Mutating an antibody Fv against a helix-turn-helix protein

The target is a DNA binding HTH domain-containing protein from Gammaproteobacteria.

Target sequence: MVTTGSWIQALQAWADQQLSLGNKGILDEATPLFERTLIDIALKHTAGRRRDAANLLGWGRNTLTRKIKELGTTHSTGAKSE

Starting Fv, numbered sequentially along each chain: VH: QVQLQQSGAELVKPGASVKLSCKASGYTFRVFEMNWVRQRPEQGLEWIGWILAFFGNTQYNEKFKGKATLTTDTSSSTAYMQLSRLTSEDSAVYFCARELTMIILDYWGQGTLVTVSA VL: DIVMTQSPATLSVTPGDRVSLSCRASQSVGEFLHWYQQKSHESPRLLIKYVDELESGIPSRFSGSGSGSDFTLSINSVEPEDVGVYYCQNTYDEPVTFGAGTKLELK

Computed backbone of the complex, before any changes:
Amino acid sequence: MVTTGSWIQALQAWADQQLSLGNKGILDEATPLFERTLIDIALKHTAGRRRDAANLLGWGRNTLTRKIKELGTTHSTGAKSE
Amino acid sequence: QVQLQQSGAELVKPGASVKLSCKASGYTFRVFEMNWVRQRPEQGLEWIGWILAFFGNTQYNEKFKGKATLTTDTSSSTAYMQLSRLTSEDSAVYFCARELTMIILDYWGQGTLVTVSA
Amino acid sequence: DIVMTQSPATLSVTPGDRVSLSCRASQSVGEFLHWYQQKSHESPRLLIKYVDELESGIPSRFSGSGSGSDFTLSINSVEPEDVGVYYCQNTYDEPVTFGAGTKLELK
Repeated sequence: MVTTGSWIQALQAWADQQLSLGNKGILDEATPLFERTLIDIALKHTAGRRRDAANLLGWGRNTLTRKIKELGTTHSTGAKSE
Repeated sequence: QVQLQQSGAELVKPGASVKLSCKASGYTFRVFEMNWVRQRPEQGLEWIGWILAFFGNTQYNEKFKGKATLTTDTSSSTAYMQLSRLTSEDSAVYFCARELTMIILDYWGQGTLVTVSA
Repeated sequence: DIVMTQSPATLSVTPGDRVSLSCRASQSVGEFLHWYQQKSHESPRLLIKYVDELESGIPSRFSGSGSGSDFTLSINSVEPEDVGVYYCQNTYDEPVTFGAGTKLELK
């Protein structure tokens, strides 16, 4: 049986590398990747029914819809090195 | 504001290859898939595939495997599509489009016209 | 591939009309159905996600309904700027596919 290392270990390695390179604002990448991944999986399990998908994620009835809107309107705050 | 600026029109001969570009600004380039869509004259929209720069992974419509190759340059926030072995059937407008989630395309480039003519 | 069939192909209207555009999928797509508008010489623009969720900045005269394999885009009072082609898109399965479009034009 093949197991990837824990996804926590992969996250740790990635974050450590980013910070070691002097990159700031790493949540600008990590947060949307995490949320979009879980939203997409939950929607697949509910055939696109947003309220049921929100329930699977432990969110209130309208939270998934709000999160998708926020992802679409969020502008990057990651800056190029100075 | 999110902007996708595509490269200019291409006129090429059958059998040639072309590399189209799509420069992104106003969002975190690496973490939203860049999709490509074809629109042939008087025809609808066809999904080609996407690339996610963060992992470097791609997904292609089976119809375009071997025809299209997607890449990115993260340092310039630019996505590329190379089209190979062009025929007159490849004459179309090609759009890049940012994926919000689940291949729902919330921002589109202006399109690049490719004309394949002997 | 899932085939998306839109009807009518062309719809001629007068400003103020209430109109409905049909989209049918060759199999159920759940609620993975989205709508785009493309005006002449422009790129497509996302209108509606997940059957009925209006994209930010889209006028409230637009609405969507349906489920499974049968969907409708409605405009409750057409404005002249609504002229263009409307596409439905399924994202249930890959490849994701679009309908051939309904052209909305003024009489």

The structures here are modeled, so every effect on binding is a prediction rather than a measurement.

What follows from heavy V31->L / heavy F54->K / heavy Y107->T / light F32->Y? In the starting parent, heavy V31 and F54 together cover target W14, E29, P32 and L33, heavy Y107 grazes target G72, and light F32 rests on target L43, K44, A47 and G48. Computed binding goes down sharply, and no reliable pose emerges. Lysine may suit the largely nonpolar W14 and L33 patch poorly, but no mutation is isolated.

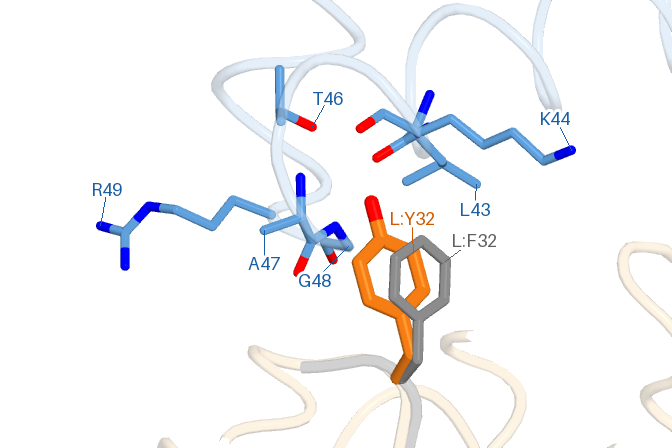
Light F32->Y laid onto the parent's pose near target L43, K44 and A47, with the old side chain gray, the new orange and the target blue. Dashes in these pictures mark polar contacts in a single prediction; the discussion ignores those that don't recur across predictions.

How does heavy L52->D / light E53->V fare? The leucine brushes target L33, and the glutamate forms a salt bridge with target R50. The pair is predicted to weaken binding greatly. Without a dependable pose, the cost of a charge beside hydrophobic L33 is only a possible explanation.

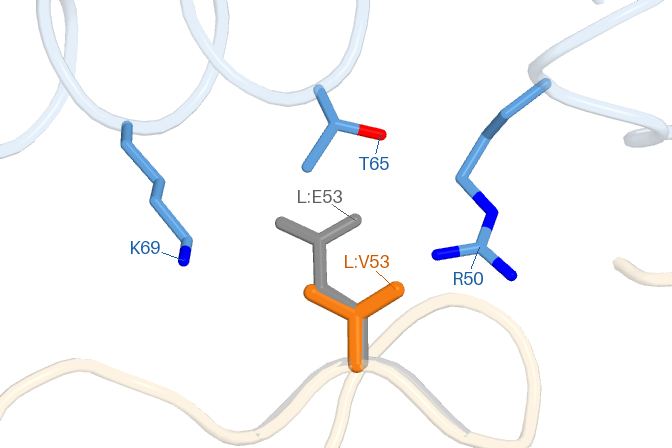
Light E53->V laid onto the parent's pose near target R50, T65 and K69.

What about heavy M102->Q / light K49->L? The methionine lies against target D40 and K44, while the framework lysine skims target I68. Computed binding holds level, and the parent stays. Glutamine trades the K44 contact for a hydrogen bond to the D40 backbone, perhaps an even exchange, and leucine still only skims I68.

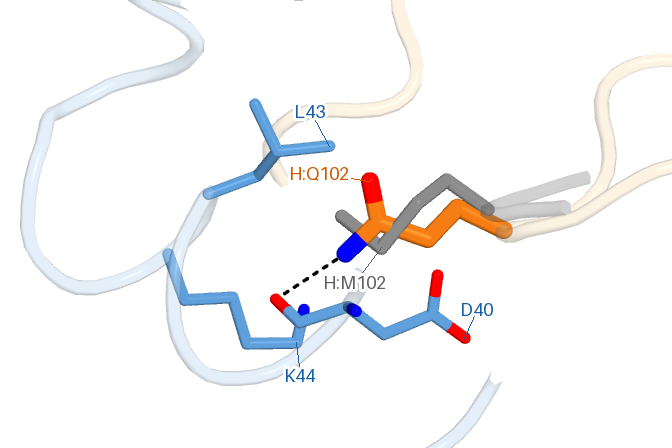
Heavy M102->Q beside target D40, L43 and K44.

What does heavy M102->T / light E53->D do, shortening that methionine and the glutamate paired with target R50? Computed binding goes up, and this variant becomes the parent. Threonine keeps contact with target D40, while aspartate both bridges to R50 and lies against it. Light K49 also settles onto target I68, suggesting that shorter side chains allow a closer fit.

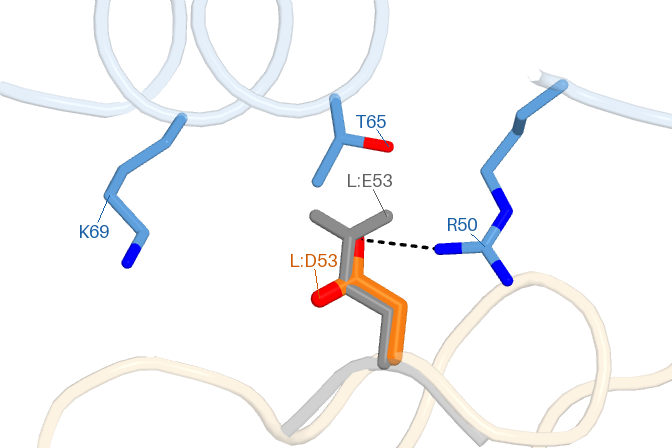
Light E53->D beside target R50, T65 and K69.

How does binding respond to heavy T28->Y / heavy E99->D / heavy D106->S / light D52->I? The old residues meet target E29, R36, G72 and R50 respectively, the last through a salt bridge. The variant is predicted to weaken binding. Heavy Y28 hydrogen-bonds to target D28 and heavy D99 pairs with R36, but light I52 cannot bridge to R50, and heavy R98 moves its hydrogen bond from target G72 to L71. The losses may outweigh the gains.

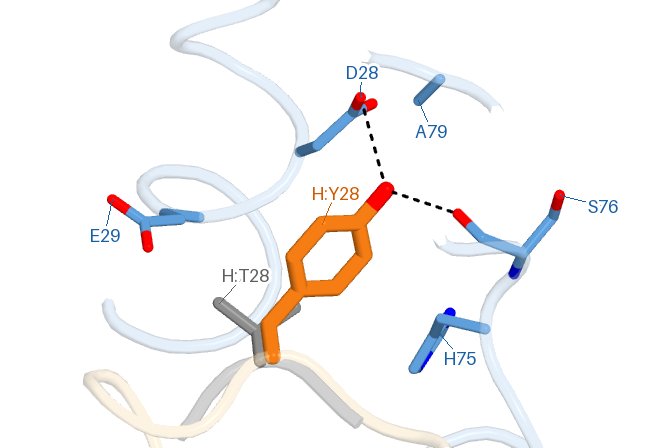
Heavy T28->Y near target D28, E29 and S76.

What comes of heavy Y27->N / heavy R98->Q? The tyrosine has no lasting target contact, whereas the arginine hydrogen-bonds to the backbone of target G72. Computed binding falls steeply, leaving no trustworthy pose. Both positions commonly support antibody loops, so the damage may lie in loop shape.

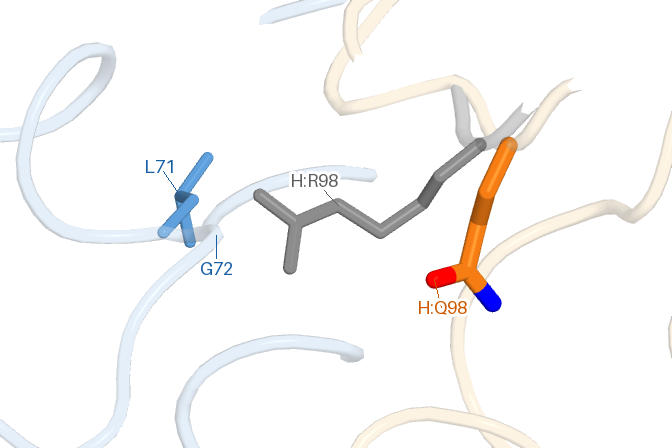
Heavy R98->Q near target L71 and G72.

What happens with heavy I104->V, which trims a CDR-H3 residue with no regular target contact? It is predicted to strengthen binding and is carried forward. Valine also stays off the target, but heavy T102 gains a backbone hydrogen bond with target D40 and contact with target L43. The smaller side chain probably helps the loop settle.

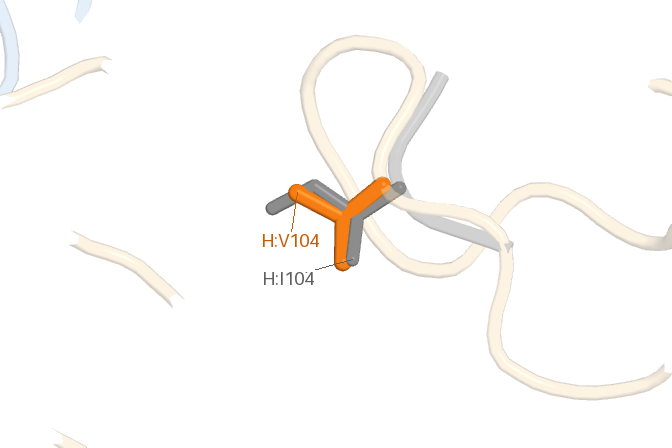
Heavy I104->V, with no target residue close enough to draw.

And heavy L52->H / heavy A53->P / heavy E99->T / light E94->I? Heavy L52 grazes target L33, and heavy E99 makes a backbone hydrogen bond with target R36 while sitting near the like charge of target D40. The other two make no steady contact. Computed binding goes up, making this the parent. Histidine lightly touches L33 and R36, and threonine only brushes R36. Relief of repulsion from D40 is a plausible reason, although the mutations are not tested separately.

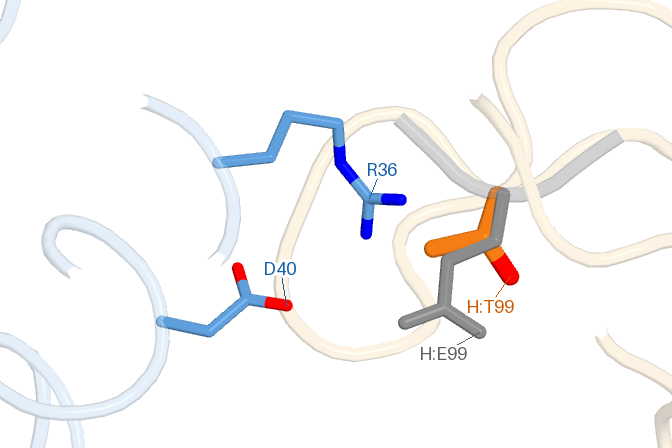
Heavy E99->T beside target R36 and D40.

Where does heavy F54->Y / heavy F55->W / heavy L100->Y / light D53->G lead? The phenylalanines lie at the target's W14 and L33 patch, the leucine contacts target R36, I68 and L71, and the aspartate pairs with target R50. Computed binding drops far below the parent's. Heavy Y54 hydrogen-bonds to target W14 and E29, but the pose shifts, heavy Y100 keeps only I68, and salt bridges from heavy R30 and light position 53 disappear. The larger side chains may crowd the interface.

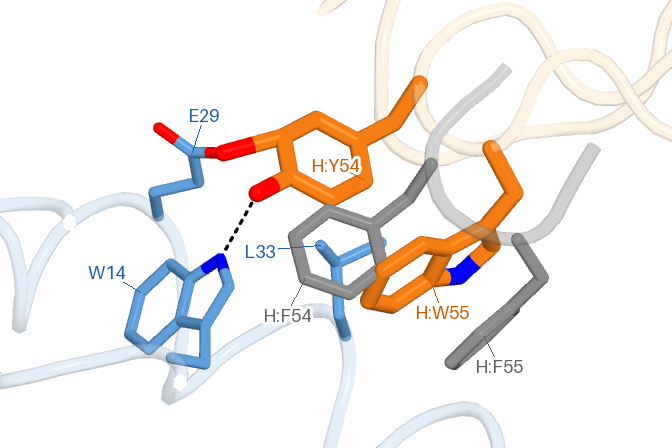
Heavy F54->Y / heavy F55->W beside target W14, E29 and L33.

What is the effect of heavy G26->Y / light S56->E? The glycine skims target T74 and S76, and the serine skims target K69. Predicted binding is essentially unchanged, so neither is kept. Tyrosine remains marginal, and glutamate gains a salt bridge with K69 that may be too exposed to add much.

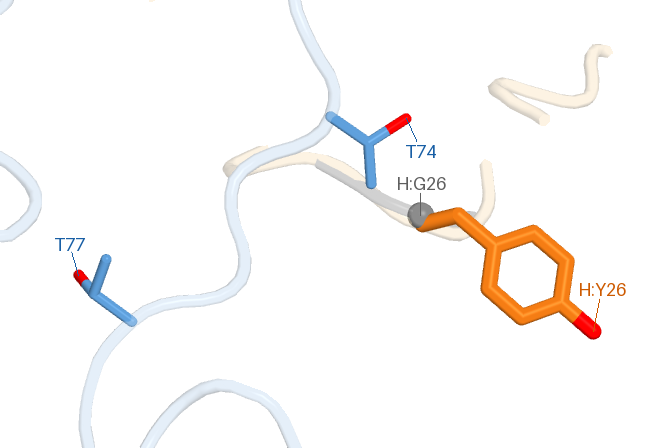
Heavy G26->Y near target T74 and T77.

How about light F32->V / light D52->N? The ring covers target L43, K44, A47 and G48, and the aspartate bridges to target R50. Computed binding stays about the same, as does the choice of parent. Valine scarcely reaches A47 and G48, but asparagine and light Y50 form hydrogen bonds with R50, which may compensate.

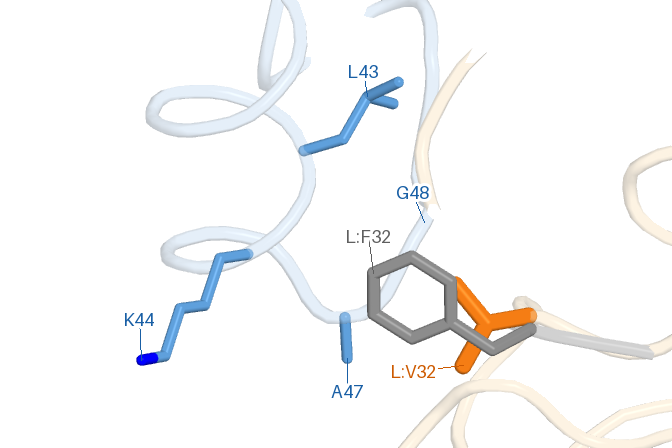
Light F32->V beside target L43, K44, A47 and G48.

What results from heavy F55->Y / heavy R98->K / heavy Y107->W / light Y50->N? The heavy residues lightly touch target L33, L71 and G72, while light Y50 leans on target L43 and R50. This set is predicted to weaken binding. Lysine loses touch with the target, and asparagine gives up L43 while hydrogen-bonding to the target G48 backbone. Lost aromatic packing may contribute.

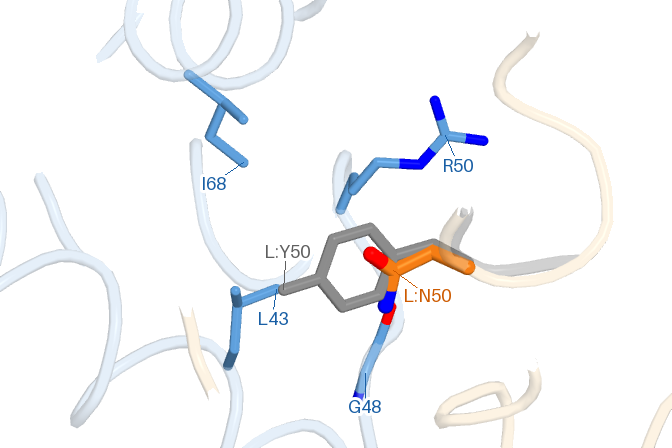
Light Y50->N among target L43, G48, R50 and I68.

What if the mutations are light F32->L / light V96->P? The ring sits on target L43, K44, A47 and G48, and the valine has no stable contact. Computed binding hardly moves, and the parent is retained. Leucine keeps A47 and G48 and adds a backbone hydrogen bond with A47, while heavy T101 reaches target I39, possibly offsetting the lost ring.

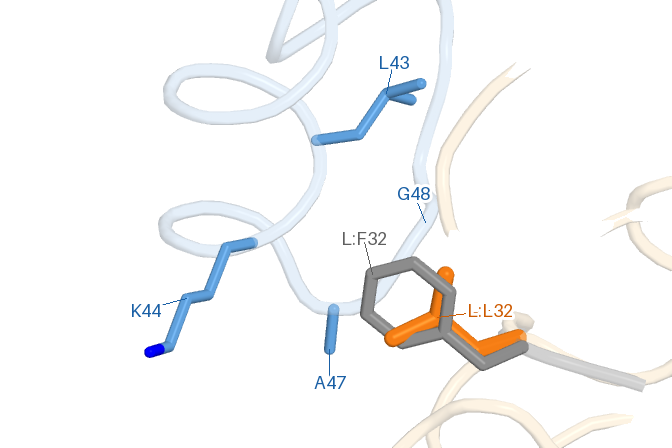
Light F32->L beside target L43, K44, A47 and G48.

How does heavy T28->N / light D53->Y compare? The threonine grazes target D28, E29 and S76, and the aspartate pairs with target R50. Predicted binding is similar, and the variant is set aside. Asparagine hydrogen-bonds to E29, and tyrosine spreads over target R50, T65 and I68, bonding to the T65 backbone. These contacts seem to replace the salt bridge.

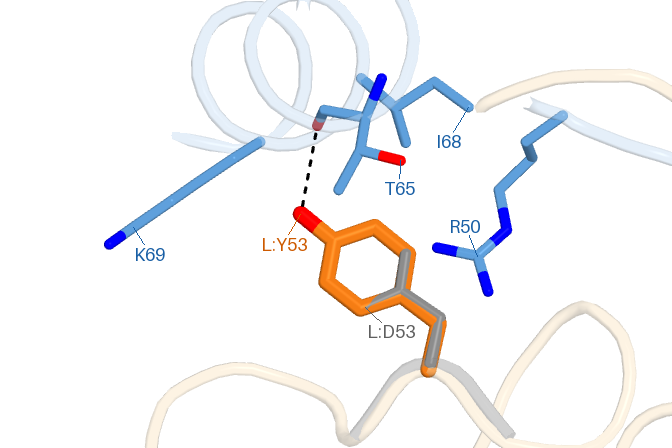
Light D53->Y among target R50, T65, I68 and K69.

And heavy G26->L / light D53->V, replacing the glycine near target T74 and S76 and that same aspartate? Computed binding is again level, leaving the parent in place. Leucine just reaches target H75, while valine rests on target R50 and T65, suggesting that packing can substitute for charge here.

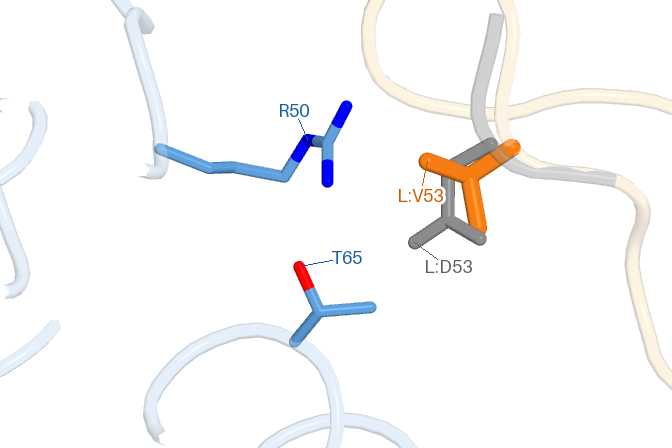
Light D53->V beside target R50 and T65.

What does heavy R30->K / heavy E33->D / light F32->Y / light D52->E bring? The charged residues bridge to target E29, R36 and R50 respectively, and the ring lies on the patch around target A47. Computed binding goes down by a wide margin. The bridges survive and tyrosine hydrogen-bonds to the target L43 and K44 backbones, but heavy F32 and L100 lose their contacts with R36. Altered side-chain reach may disturb the fit around that arginine.

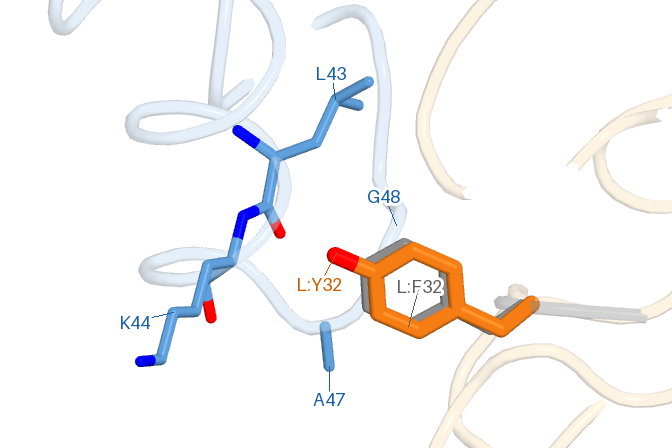
Light F32->Y beside target L43, K44, A47 and G48.

What does light D53->F do alone, replacing the aspartate paired with target R50? It is predicted to leave binding much the same and is not kept. The ring lies across target R50, T65 and I68, apparently repaying the lost salt bridge.

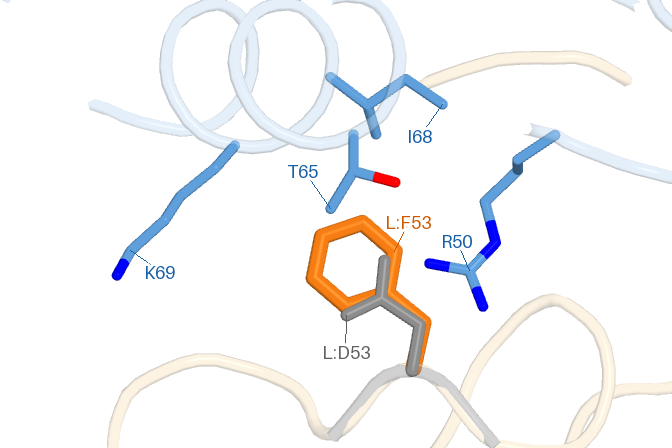
Light D53->F among target R50, T65, I68 and K69.

The best design carries heavy L52->H / heavy A53->P / heavy E99->T / heavy M102->T / heavy I104->V / light E53->D / light E94->I, and its computed binding is far above that of the start.

Its sequence: VH: QVQLQQSGAELVKPGASVKLSCKASGYTFRVFEMNWVRQRPEQGLEWIGWIHPFFGNTQYNEKFKGKATLTTDTSSSTAYMQLSRLTSEDSAVYFCARTLTTIVLDYWGQGTLVTVSA VL: DIVMTQSPATLSVTPGDRVSLSCRASQSVGEFLHWYQQKSHESPRLLIKYVDDLESGIPSRFSGSGSGSDFTLSINSVEPEDVGVYYCQNTYDIPVTFGAGTKLELK

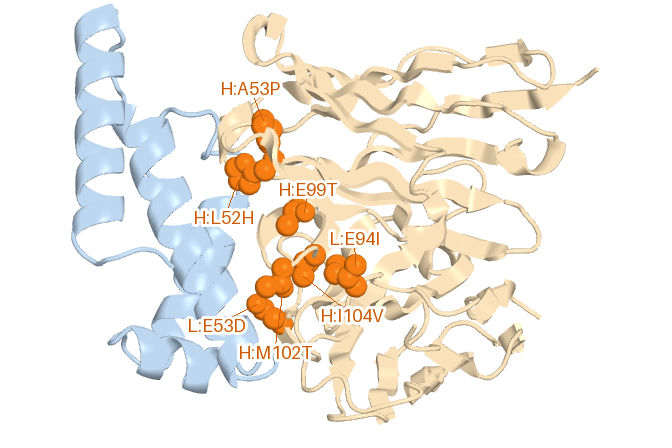
The final complex, with the target pale blue, the binder pale orange and mutated side chains as orange spheres.

What does this target want from a binder? The predictions favor opposite charges at its charged residues: heavy R30 for target E29, heavy E33 for target R36, and light D52 and D53 for target R50. Around them, they favor nonpolar or aromatic packing: heavy V31 on target P32, heavy F32 on R36, heavy F54 on target W14 and L33, heavy L100 on target I68 and L71, and light F32 and Y50 around target L43. In CDR-H3, they favor compact, neutral residues at heavy 99, 102 and 104.

Light 53 tolerates hydrophobic replacements and light 32 smaller nonpolar ones, while extra contacts at the rim bring little predicted gain. The predictions argue against enlarging heavy 54, 55 and 100 together, replacing heavy R98 or light Y50, or placing tyrosine at light 32, although each warning rests on combined mutations. Even swaps that preserve charge deserve caution if they loosen the contacts around target R36.